# A nanobody against a DUF2294 domain-containing protein

The starting design is a nanobody that sits against the helices, loops and N-terminal strand of a DUF2294 domain-containing protein from a Syntrophomonadaceae bacterium.

Target: MRVKIEGEISRAMTKYYREMLGKGPEETKVYIIEDMVLVRFRGILTRKEQQLVRTQRGCELVKEMRQVLRDSNIDEEERIIMDCTGFQVISSHCDLSTKTGEMVLIFIMDQNVGRIFSGKSCGKEMVISRHPL

Starting nanobody: QVKLEESGGGSVQAGGSLRLSCAASGHIYEIIAMGWFRQVPGKEREGVARIIAEDGDTWYADSVRDRFTISQDNAKNTVYLQMNSLKLEDTAIYYCTLLYWDDPDSDDPTYVWGQGTQVTVSS

In silico complex, binder last:
């Protein structure tokens, strides 16, 4: 079955977070840049979290809870990326903004997947490059 | 459109060997990578091995490193998985994967999965 890679990542990560949190993000965007797969969620805070982030103490608690939750599930998030791309994740990074309700995930891949997914054999060198049939 | 045909699966006793083959057919402009995943029923899929067509760079899961070897025949658009010293935990459905360009004007590569072939290791 054919899949558009960024679209499949978006669907899989949205489904994963919906199942884990009981509420999916309002929007998910995926960017593949060099060796990085970036996943940006908007509207990721639950109702309880939206109430809590109105105070400094609440922001601290929400950030701490989300970090512990992600640390418990990091292998599954990385597996989703590997399943969707066919390449391995070297490291992953996450930050949640309690100010905006956004979350950013960054997966560092074992190859320059941005070039692999955008570059055909027709190269940047002009007259020397050969394009196989 | 592109079809992956896996073969070579079956039953074998622990310690034995099997060789999986996967041939891609249909319109392929350029193969980027081929690989294998496996899935034990009730568990999540896991990557097994991958080879990049251009330079032959390989990756293996730790659980199969030194026992499995991935190789390719680019003239036949075929990838192989030689599985040696098989263990009970290698029992799974093995899926071939292909990442490729379907024409020079495509804006995204295409990623496809085979239907899978059963490998069963018994004591």

Numbering is sequential along each chain, and residues belong to the binder unless assigned to the target. In CDR3, L99, W101 and P109 gather around target F117, while Y111 rests on target C84 and T85. CDR2 meets target F87, Q88, D110 and Q111, and E30 in CDR1 hydrogen-bonds to target S121. From the framework, F37 touches target D83 and E44 pairs with target R79.

All structures are predictions, and every change in binding is computed from them rather than measured. Each mutant is built on, and compared with, the best design so far, called the baseline.

## 1. Positions 99 and 112

The substitutions are L to M at position 99 and V to S at position 112, both in CDR3. L99 lies against target F87 and F117; V112 has no stable contact. Predicted affinity falls steeply. No reliable binding arrangement emerges; flexible methionine may fit the rings poorly, or serine may unsettle the loop.

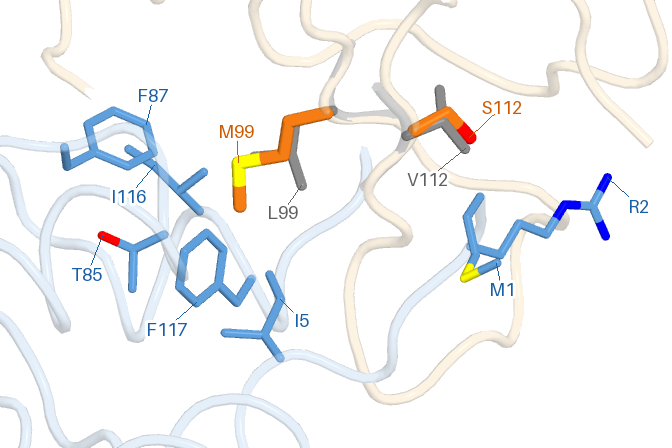
Overlay of L99M and V112S near target R2, F87 and F117, with old side chains gray, new ones orange and target residues blue. The close-ups each come from a single predicted structure, whose polar contacts are dashed; the text goes by what most predictions agree on, which may be fewer bonds.

## 2. Positions 102 and 109

This CDR3 mutant combines D to E at position 102 with P to A at position 109. D102 grazes target R2, and P109 rests on target F117. Predicted binding is weaker. The placement is uncertain, perhaps because alanine lacks proline's rigidity and contact surface, though neither substitution is tested alone.

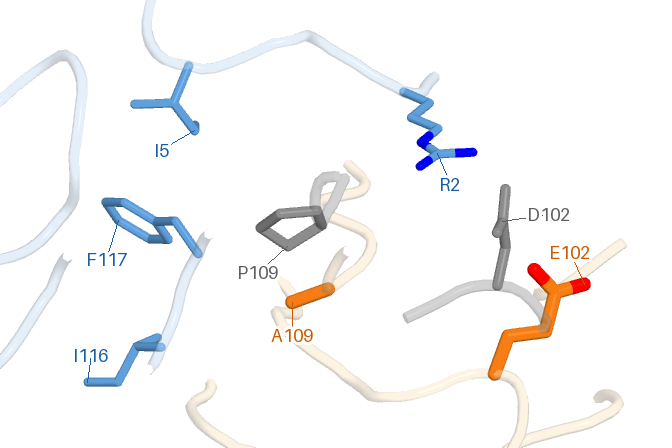
P109A and D102E with target R2, I5 and F117.

## 3. Positions 29 and 101

Y to P at position 29, in CDR1, accompanies W to I at position 101. Y29 has no regular partner, whereas W101 spreads across target F117 through K120. The result is a large predicted loss. The complex cannot be modelled with confidence. Proline may distort CDR1, or branched isoleucine may suit this target stretch poorly.

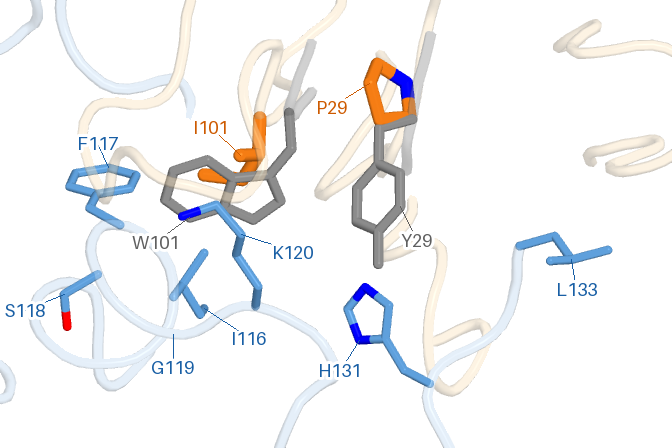
Overlay of W101I and Y29P near target F117 through K120.

## 4. Position 111

The sole substitution, Y to R at position 111, replaces the ring lying on target C84 and T85. The mutant is far inferior by the score. Arginine's contacts are unresolved, but a charge is probably costly where an uncharged side chain had nestled against the helix.

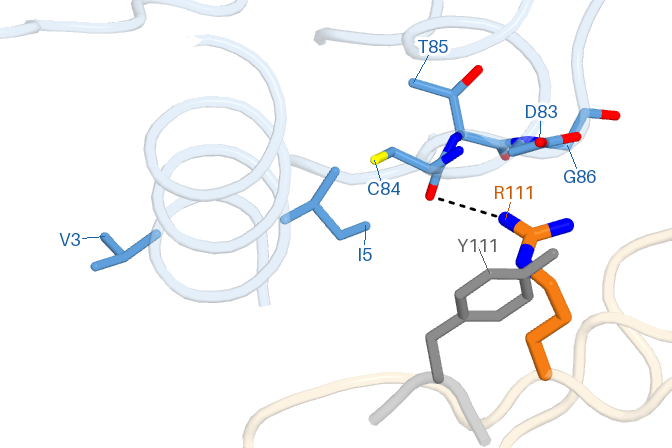
Y111R with target V3, I5, C84 and T85.

## 5. Position 101

W to H at position 101 puts a smaller, more polar ring where tryptophan covers target F117 through K120. Predicted affinity rises, and this mutant becomes the baseline.

H101 hydrogen-bonds to the backbone of target F117 and rests against target G119. Elsewhere, W113 gains contact with target D83, while L99 leaves target F87. Backbone groups at the end of a helix often lack partners, so histidine plausibly helps by satisfying one.

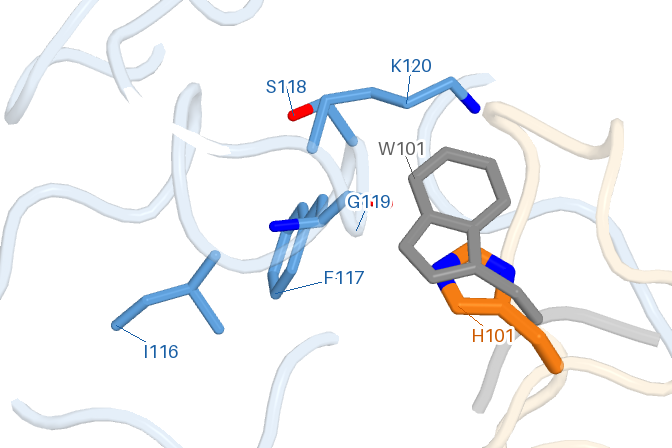
W101H with target F117, S118, G119 and K120.

## 6. Positions 100 and 108

CDR3 receives Y to M at position 100 and D to E at position 108. Y100 hydrogen-bonds to target R2, and D108 lies against target K4. Predicted binding is much weaker. No dependable placement is found. Methionine lacks tyrosine's hydroxyl and the longer glutamate may crowd the strand; either could be responsible.

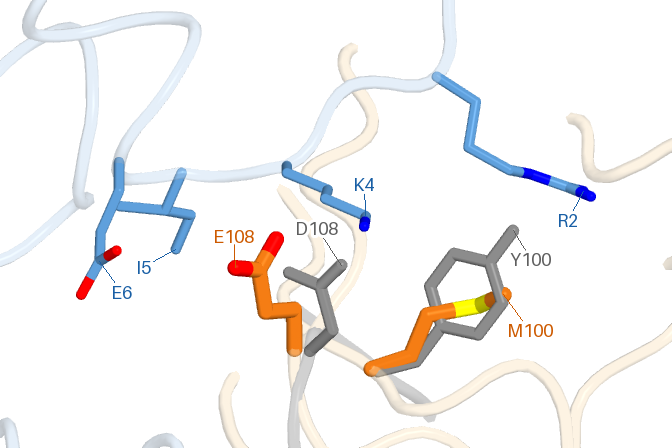
Overlay of D108E and Y100M near target R2, K4 and E6.

## 7. Positions 57 and 59

In CDR2, D to N at position 57 joins W to L at position 59. D57 hydrogen-bonds to target Q111, and W59 covers target Q88. A large predicted loss follows, leaving the orientation uncertain. Neutral asparagine may accept the hydrogen bond less well, and leucine offers less surface than tryptophan.

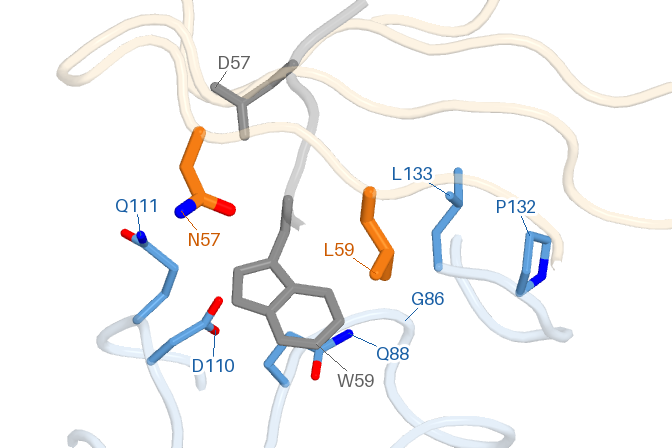
W59L and D57N with target Q88, D110 and Q111.

## 8. Positions 32 and 50

Here I to L at position 32, in CDR1, comes with R to T at position 50, in CDR2. I32 brushes target I116; R50 lies on target F87 and forms a salt bridge with target D110. Predicted affinity falls sharply. The new contacts are unknown, but short, neutral threonine cannot reproduce that salt bridge, a likely contributor.

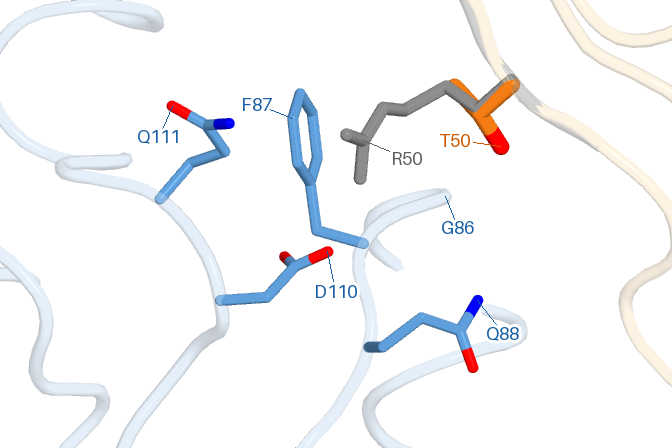
Overlay of R50T near target F87 and D110.

## 9. Positions 102 and 110

The CDR3 substitutions are D to E at position 102 and T to W at position 110. D102 currently has no lasting contact, and T110 touches target R2. The mutant is superior by the score, and both substitutions join H101 in the baseline.

E102 forms a salt bridge with target R2, while W110 lies along target R2, V3 and K4. H101 adds a bond to the backbone of target S118, although Y111 loses contact with target G86 and W113 with target D83. Glutamate's reach and tryptophan's broad face may both suit the strand. E102 also appears in the inferior second mutant, so it does not guarantee a gain.

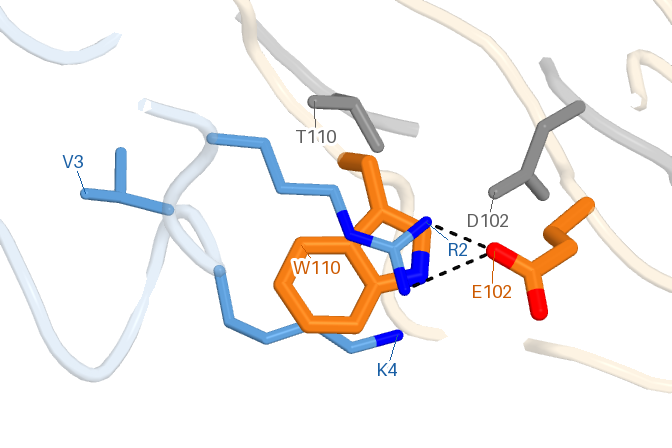
T110W and D102E with target R2, V3 and K4.

## 10. Positions 104 and 111

P to V at position 104 is paired with Y to R at position 111. P104, in CDR3, skims target G119 and K120. Y111 now touches target I5, C84 and T85, and its backbone bonds to that of target V3. Predicted binding is far weaker, with no trustworthy placement. Arginine's earlier result makes it the likelier cause.

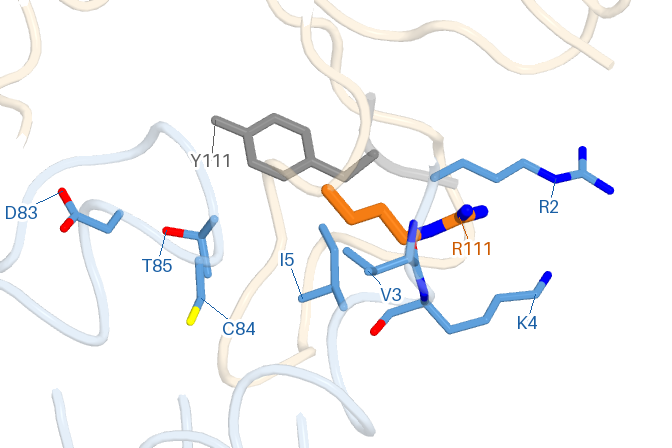
Overlay of Y111R near target V3, I5, C84 and T85.

## 11. Positions 32 and 57

Two rings enter through I to F at position 32 and D to Y at position 57. I32 sits against target I116, and D57 bonds to target Q111. The predicted loss is large. Either ring might crowd its site, but the modelled complex is too uncertain to show this.

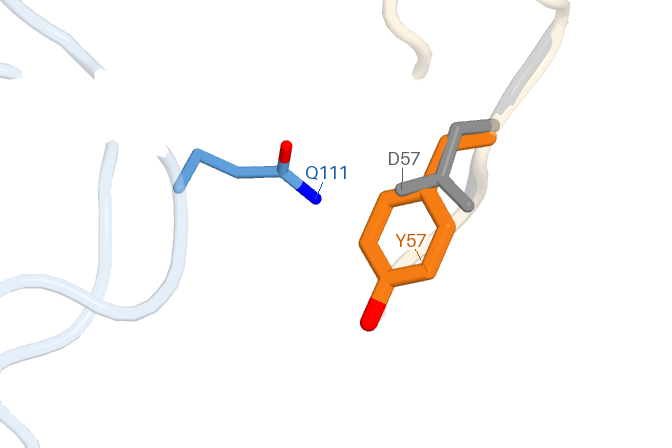
Overlay of D57Y near target Q111.

## 12. Positions 99 and 104

This mutant carries L to I at position 99 and P to D at position 104. L99 contacts target I5 and F117, while P104 lightly meets target G119 and K120. It is far inferior by the score. The nanobody sits differently, with I99 just reaching target M126 and V127 and D104 lacking a stable partner. Altered branching at 99 or a looser loop may be responsible.

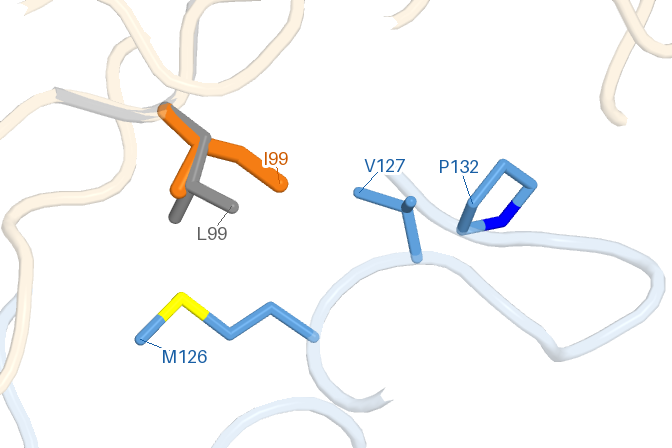
Overlay of L99I near target M126, V127 and P132.

## 13. Position 99

L to N at position 99 places an amide where leucine meets target I5 and F117. Predicted affinity falls greatly. The binder shifts, N99 finds no consistent contact, F37 leaves target D83, and H101 loses a bond to the backbone of target G119. Since the two side chains are similar in size, polarity at a hydrophobic site is the probable problem.

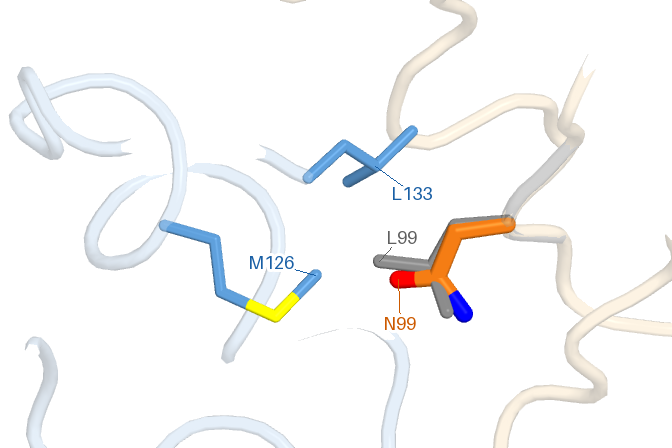
Overlay of L99N with target M126 and L133.

## 14. Positions 29 and 101

Y to H at position 29 comes with H to I at position 101. Y29 has no firm contact; H101 bonds to the backbone of target F117, S118 and G119. Predicted binding is much weaker. No clear arrangement emerges, but isoleucine's side chain cannot hydrogen-bond, which plausibly contributes.

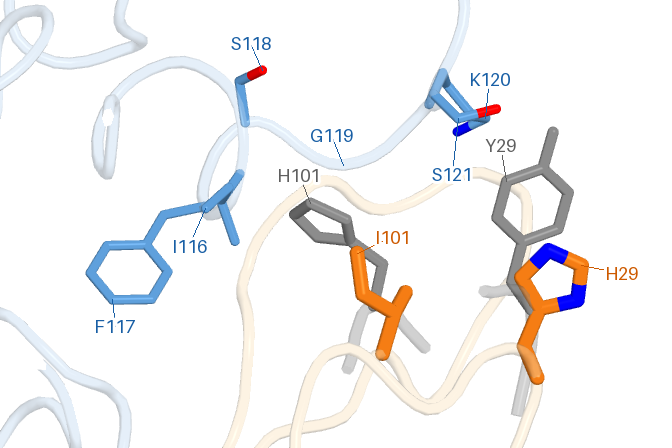
H101I and Y29H with target F117, S118 and G119.

## 15. Positions 29 and 50

The substitutions are Y to F at position 29 and R to G at position 50. Only R50 consistently engages the target, at F87 and D110. There is a large predicted loss, and the placement is unreliable. Glycine removes both the side-chain packing and the charge, again suggesting that arginine matters here.

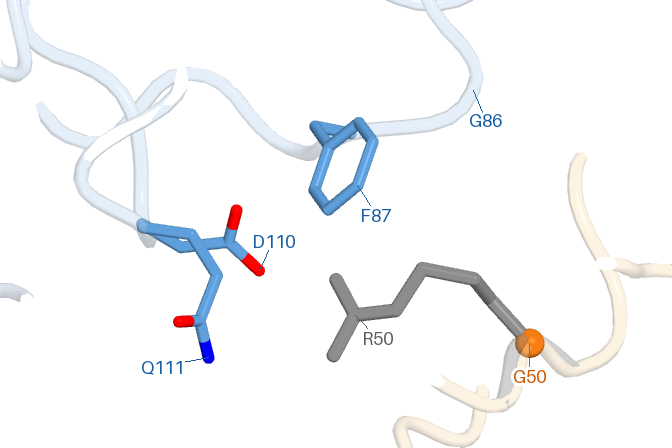
Overlay of R50G near target F87 and D110.

## 16. Positions 30 and 111

E to D at position 30 accompanies Y to D at position 111. E30 has no persistent contact in this baseline, while Y111 meets target V3, I5, C84 and T85. The mutant is far inferior by the score. Its contacts are unresolved, but aspartate, like arginine, probably pays for bringing charge into a largely nonpolar site at 111.

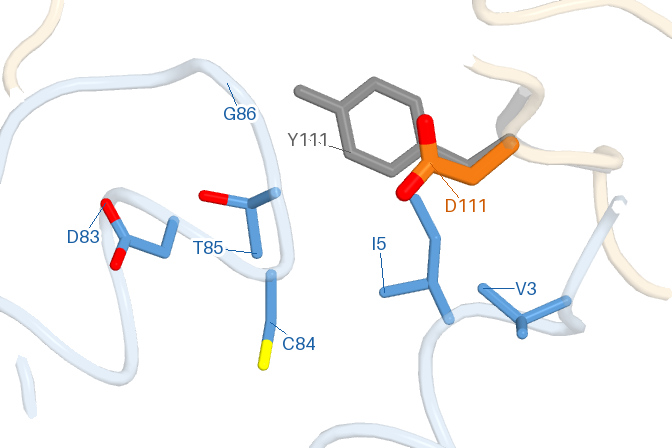
Overlay of Y111D near target V3, I5, C84 and T85.

## 17. Positions 99 and 111

L to I at position 99 is combined with Y to W at position 111. Both old residues touch target I5, with L99 also on target F117 and Y111 on target C84 and T85. Predicted affinity falls steeply, and no convincing complex forms. Both replacements are hydrophobic, which suggests that shape also counts at one or both sites.

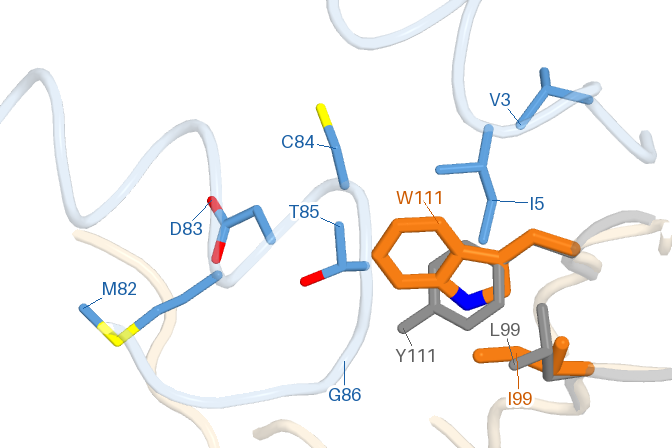
Overlay of Y111W and L99I near target I5, C84 and T85.

## 18. Positions 30 and 111

This mutant has E to R at position 30 and Y to M at position 111. E30 lacks a stable partner, and Y111 lies among target V3, I5, C84 and T85. Predicted binding is stronger, and both substitutions are kept.

R30 hydrogen-bonds to the backbone of target S118. M111 retains the backbone bond to target V3 and the packing against target I5 and T85, but not C84. An aromatic ring thus appears dispensable at 111. The gain could come from arginine's bond, methionine's adaptable shape, or both.

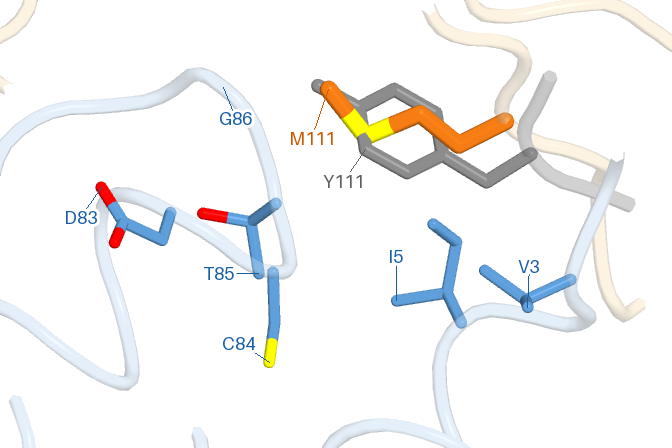
Y111M with target V3, I5, C84 and T85.

## The resulting design

The best design overall carries E30R, W101H, D102E, T110W and Y111M. It is far superior to the start by the score, although confidence in its predicted interface is only moderate.

Final nanobody: QVKLEESGGGSVQAGGSLRLSCAASGHIYRIIAMGWFRQVPGKEREGVARIIAEDGDTWYADSVRDRFTISQDNAKNTVYLQMNSLKLEDTAIYYCTLLYHEDPDSDDPWMVWGQGTQVTVSS

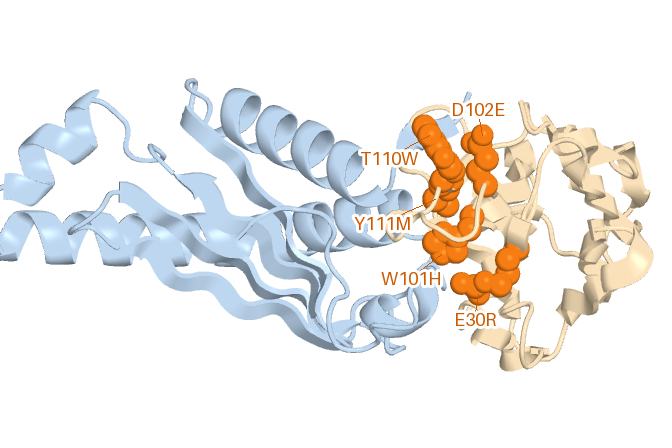
The final complex, with the target pale blue, the binder pale orange and side chains that differ from the start as orange spheres.

## What the target wants

The predictions favor a CDR3 that runs along the target's N-terminal strand, with backbone bonds from P109 and M111 to target I5 and V3. Tryptophan at 110 and glutamate at 102 are favored as a pair, one covering the strand and the other joining Y100 at target R2. Around target I5 and F117, the preference is for well-fitted, uncharged side chains: leucine at 99, proline at 109, and methionine or tyrosine at 111.

The backbone of target F117 and S118 appears to reward hydrogen-bond donors, namely histidine at 101 and possibly arginine at 30. In CDR2, the predictions support keeping R50 for target F87 and D110, D57 for target Q111, and W59 for target Q88, though this evidence comes from paired substitutions.

The clearest things to avoid are charge at 111 and a polar residue at 99. Mutants with isoleucine at 99 or 101, or a short side chain at 50, are also consistently disfavored in the predictions.